# Reshaping an antibody against an ESAT-6-like protein

A lone phenylalanine stands out in the helical, acid-rich site on this target, an ESAT-6-like protein from Bacillota. The binder was an antibody Fv, and each mutant was built on the best design so far and compared with it. All structures and binding effects came from computation, not from measurement.

Target sequence: MADSQGGVKHLYTKDMKETSLELQRNIDDFQDAVEKVSKATTKLLSTWAGKSRDRFETQYNLLFGQLKDFEGALYDIYDALVDSETAYIDADEALKKEFNIANK

Starting Fv: VH: QVQLVQSGGEVKKPGASVKVSCKASGYNIIYYPISWVRQAPGQGLEWMGWINGLSGKRKYAQKVQGRVSMTIDTHTSTANMELRSLRSDDTAVYYCAKNLFIYPRSRSPKGKDVWGQGTTVTVSS VL: DVVMTQSPLSLPVTLGQPASISCRSSQSLVIGDGSFGLSWFQQRPGQSPRRLIYKASDRDSGVPDRFSGSGSGTDFTLKISRVEAEDVGVYYCMQDLFRILTFGGGTKVEIK

The prefixes H: and L: mark the antibody's heavy and light chains, and target residues have no prefix. Numbering is sequential along each chain.

## CDR-H1 and CDR-H3 along the Y75–E85 stretch

The first substitution, H:Y31A, removed a ring that lay against V82, from a residue that hydrogen-bonded to E85 and shared a backbone hydrogen bond with Y78. It was predicted to be severely damaging and was dropped. The mutant could not be placed reliably on the target, which suggested that the tyrosine helped anchor the antibody.

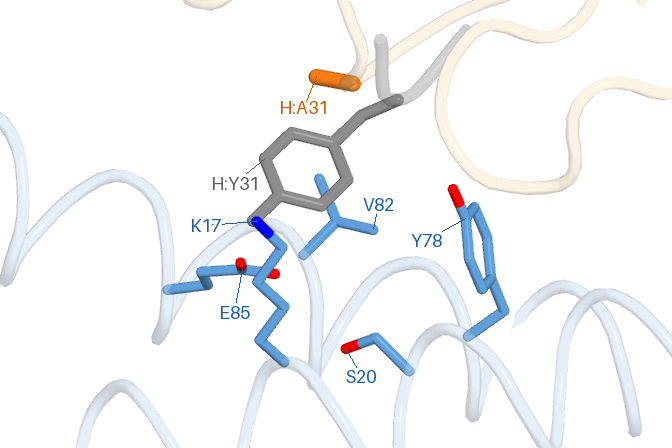
H:Y31A is shown with the old side chain in gray, the new one in orange, and target residues including Y78, V82 and E85 in blue. Only one of the repeated predictions is pictured each time, with dashes for its possible hydrogen bonds; the text goes by what most predictions agree on, which may be fewer bonds.

H:Y103R replaced a CDR-H3 tyrosine that rested on Y75. This mutant was a better predicted binder and became the best design so far. The arginine still lay against Y75 and added a salt bridge to D79, so its long, positively charged side chain probably suited both the ring and the acid. Elsewhere, H:P104 reached E71, and L:D33 no longer sat near the like-charged D69.

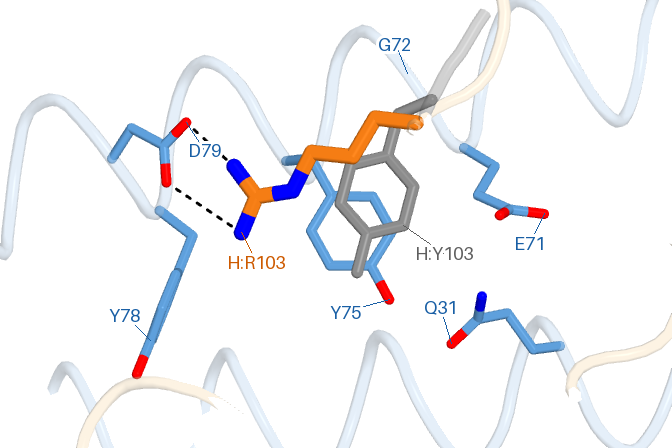
H:Y103R is shown with Y75, Y78 and D79.

The next mutant combined H:Y31F, H:Y32F and H:R103I. Both tyrosines had touched V82, H:Y31 also bonded to Y78 and E85, and the arginine engaged Y75 and D79. Predicted binding diminished sharply, and the set was discarded. No dependable bound structure emerged. Losing the hydroxyls and the charge plausibly hurt on this acidic surface, but no single substitution could be blamed.

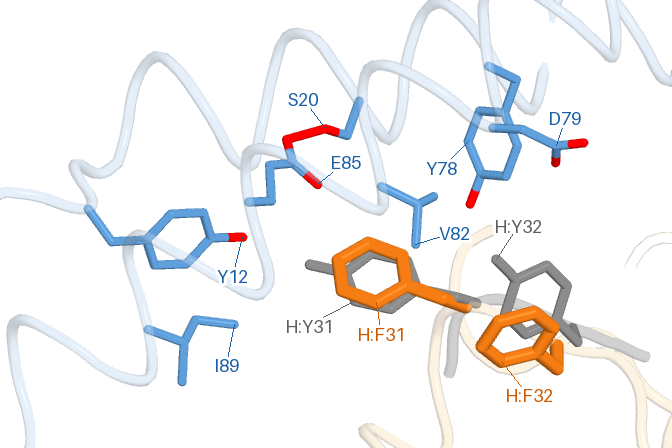
H:Y31F and H:Y32F appear beside Y78, D79, V82 and E85.

## CDR-H2 around Q24

H:L54Y put an aromatic ring where leucine touched K17, S20, L21 and Q24. It was predicted to be tolerated without benefit, so leucine stayed. The tyrosine lay against L21 and R25, hydrogen-bonded to R25 and made a backbone hydrogen bond with Q24. H:I30 and H:Y31 also gained contacts, while H:S55 lost a hydrogen bond to Q24. The gains and losses may have cancelled out.

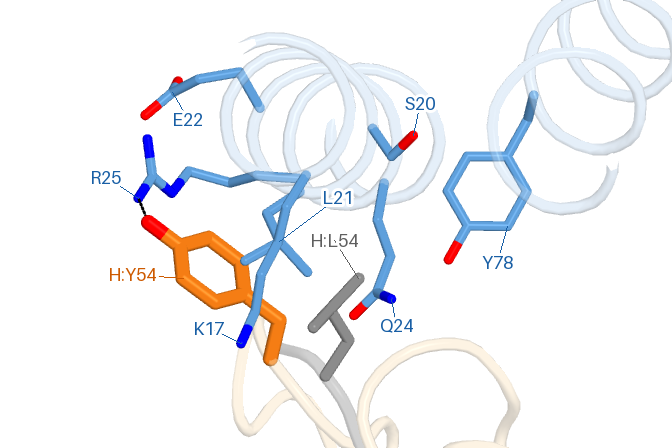
H:L54Y is drawn among K17, S20, L21, Q24 and R25.

H:N52Q lengthened an amide side chain that by then touched Q24 and hydrogen-bonded to D28. Predicted binding hardly moved, and the substitution was not kept. Glutamine retained the Q24 contact but not the bond to D28, and L:L97 lost contact with F64. The D28 bond apparently contributed little, as is common when water can take a partner's place.

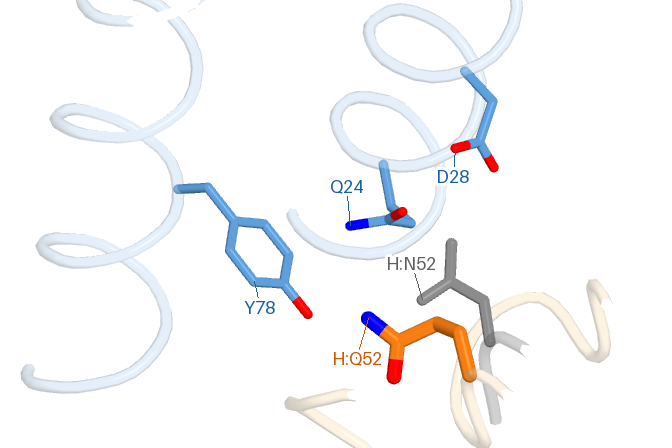
H:N52Q is shown with Q24, D28 and Y78.

H:S55T added a methyl group to a serine that held Q24 through backbone and side-chain hydrogen bonds. This was predicted to be advantageous and was carried forward. Threonine traded those bonds for packing against L21 and Q24, while H:N52 eased away from Q24. Covering L21 may have been worth more than the polar bonds.

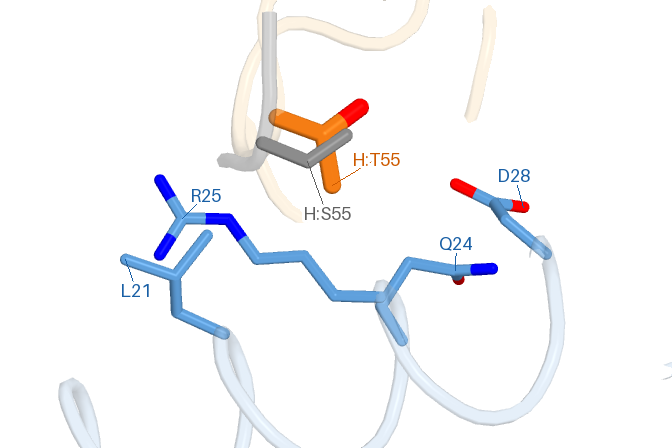
H:S55T appears with L21, Q24, R25 and D28.

## The heavy chain and the acidic side chains

H:Y32D, H:R103F and H:R105G were made together. H:Y32 had touched V82, and H:R103 had engaged Y75 and D79. H:R105 had lain along D69, G72 and A73, forming salt bridges to D69 and D76. The result was a far poorer predicted binder and was set aside. Its position on the target was uncertain. Removing arginines while adding an aspartate probably worked against the site's negative charge, although the individual effects were not separated.

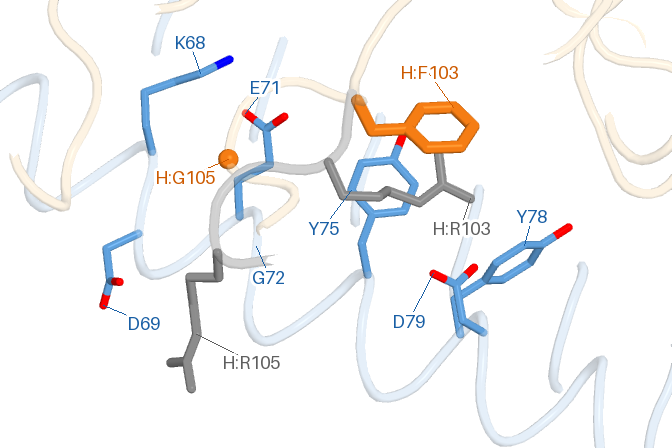
H:R105G and H:R103F are overlaid on the earlier design's pose, near D69, G72, Y75 and D79.

Another mutant joined H:Y31V, H:Y32K and H:N52S. Beforehand, H:Y31 contacted Y78, V82 and E85, H:Y32 rested on V82, and H:N52 only grazed Q24. The combination was predicted to be highly damaging and was not adopted. None of the new residues held a consistent contact, and H:L54 slipped off K17 and S20, though H:K110 exchanged its packing on D79 for a salt bridge. Loss of the aromatic rings was a plausible cause, consistent with H:Y31A but not isolated here.

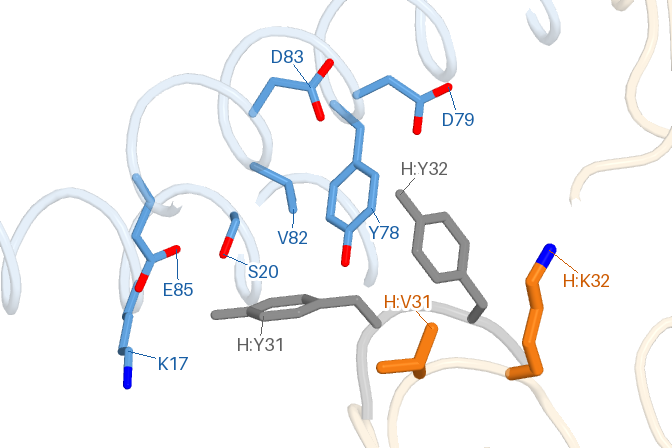
H:Y31V and H:Y32K are drawn near Y78, D79, V82 and E85.

H:K110S shortened a CDR-H3 lysine that lay against D79 and formed a salt bridge with D83. The substitution was predicted to be tolerated, but with no gain the lysine remained. Serine made no lasting contact with the target. The lysine's attraction to D83 may have been largely offset by the cost of stripping water from both charges.

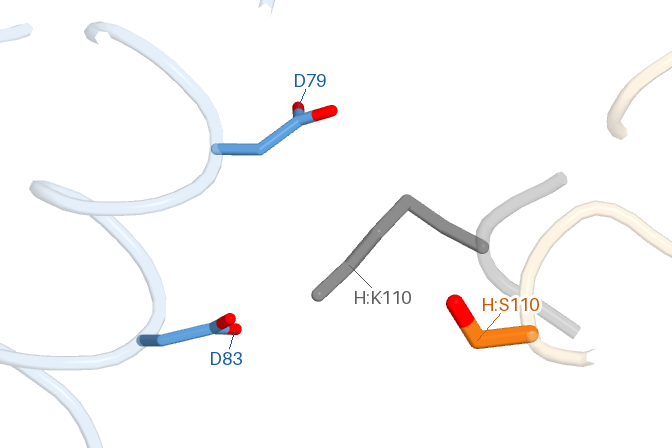
H:K110S is shown beside D79 and D83.

H:K59D reversed the charge of a CDR-H2 lysine paired with E35. It was predicted to diminish binding and was dropped. Aspartate found no stable partner, L:R99 lost its salt bridge to D28, and H:P104 left E71. New contacts from H:N52, H:F101 and L:G32 evidently did not compensate. The likely problem was an acid placed where E35 favored a positive charge.

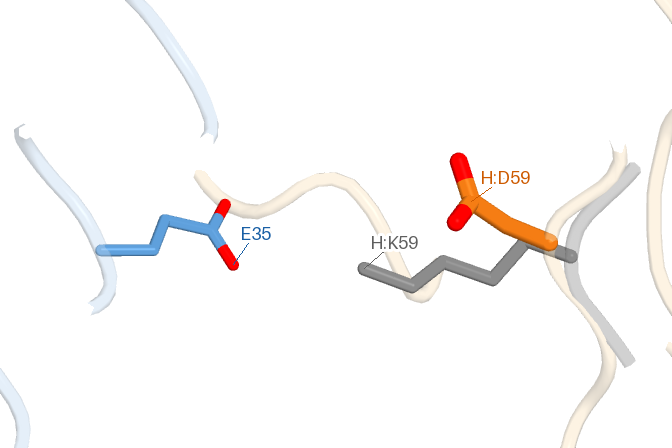
H:K59D is shown with E35.

## CDR-H2 and the light chain, from Q24 to K68

H:N52L, H:T55I and L:F98L placed aliphatic side chains in CDR-H2 and CDR-L3. The asparagine had just brushed Q24, the threonine had touched L21 and Q24, and the phenylalanine had leaned on F64. Together they were predicted to boost binding, and this mutant became the best design so far.

H:L52 now packed against Q24, H:I55 spanned Q24, R25 and D28, and L:L98 sat against E35 and S38. In addition, H:L54 reached Q24, H:K57 formed a salt bridge with D28, and L:R99 hydrogen-bonded to Q31. Long polar side chains have hydrocarbon stems that leucine and isoleucine can cover, which may explain the gain, though the credit belonged to the set as a whole.

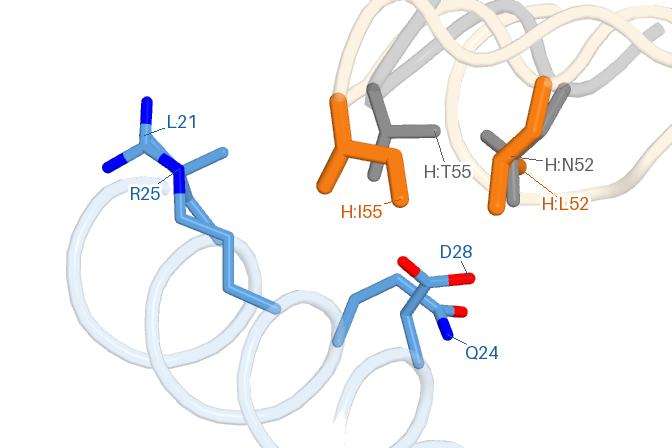
H:T55I and H:N52L appear with L21, Q24, R25 and D28.

L:I31V trimmed a CDR-L1 isoleucine that made only glancing contact with F64, G65 and K68. The mutant was neither a better nor a poorer predicted binder, so isoleucine was retained. Valine settled against K68, suggesting that the extra carbon had been doing little.

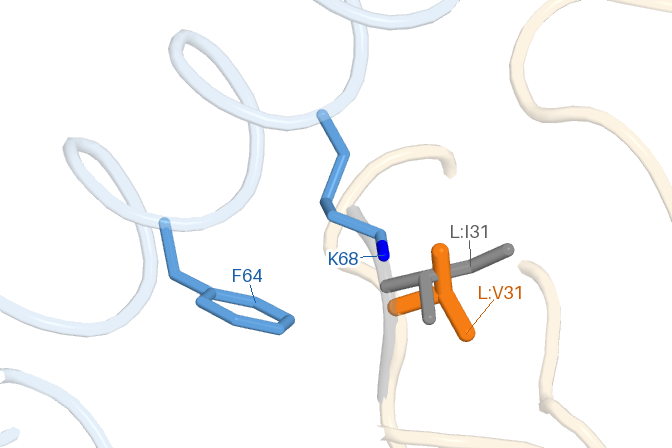
L:I31V is drawn beside F64 and K68.

H:L52I moved the branch point of the leucine lying against Q24. This was predicted to be neutral and was not taken further. Isoleucine touched Q24 too, and L:L97 gained a backbone hydrogen bond with K68. Either shape seemed adequate for this contact.

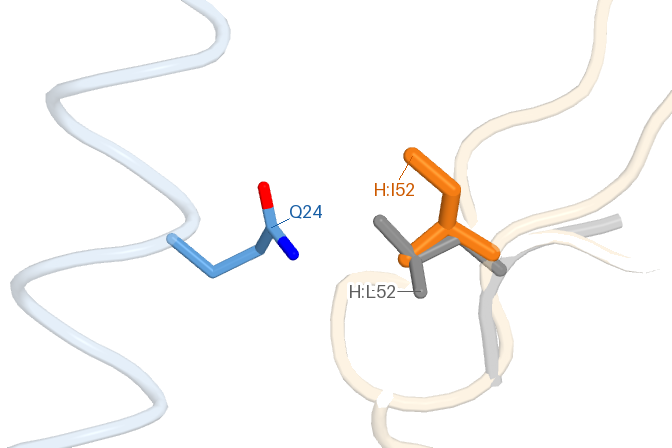
H:L52I is shown next to Q24.

## CDR-H3 over K68, E71 and G72

H:P104I replaced a proline that lay across K68, E71 and G72. It was predicted to be tolerated but no better, and proline stayed. Isoleucine touched only K68, while H:Y32 gained contact with Y78. The loop apparently did not depend on proline's rigid ring.

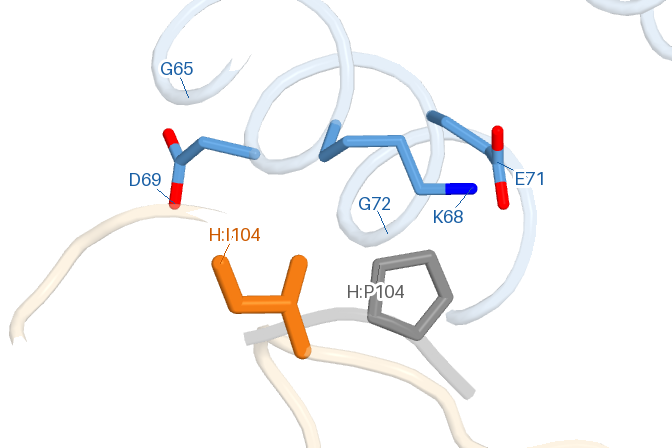
H:P104I appears with K68, D69, E71 and G72.

## The whole interface

The best design overall carried H:N52L, H:S55I (by way of threonine), H:Y103R and L:F98L. It was a far better predicted binder than the starting Fv, although confidence in its modelled interface was only moderate.

Final Fv: VH: QVQLVQSGGEVKKPGASVKVSCKASGYNIIYYPISWVRQAPGQGLEWMGWILGLIGKRKYAQKVQGRVSMTIDTHTSTANMELRSLRSDDTAVYYCAKNLFIRPRSRSPKGKDVWGQGTTVTVSS VL: DVVMTQSPLSLPVTLGQPASISCRSSQSLVIGDGSFGLSWFQQRPGQSPRRLIYKASDRDSGVPDRFSGSGSGTDFTLKISRVEAEDVGVYYCMQDLLRILTFGGGTKVEIK

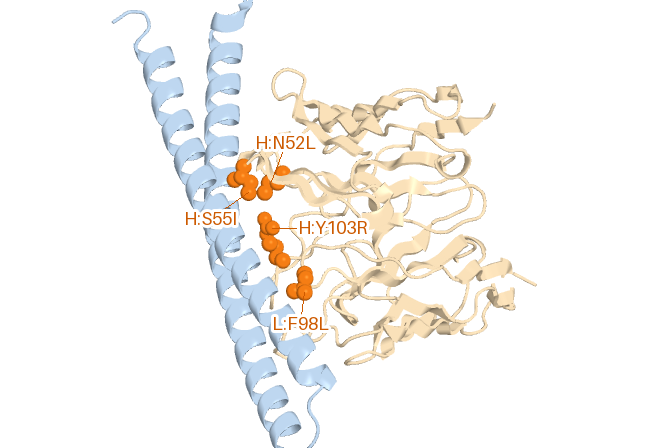
The final complex shows the target in pale blue and the antibody in pale orange, with side chains that differ from the start as orange spheres.

The predictions favored keeping tyrosine at H:31, against Y78, V82 and E85, and placing arginine at H:103 to cover Y75 and pair with D79. They also favored lysine over aspartate at H:59, opposite E35. H:K57, H:R105 and L:R99 formed further salt bridges and H:Y32 covered V82, but none of these was tested alone. Along the helix from Q24 to S38, aliphatic side chains were preferred as a group: leucine or isoleucine at H:52, isoleucine at H:55 and leucine at L:98.

H:54, H:104, H:110 and L:31 each accepted the alternative tried, so not every modelled contact mattered, even a salt bridge. The predictions argued against shrinking H:Y31, putting an acid at H:59, or replacing CDR-H1 tyrosines and CDR-H3 arginines together.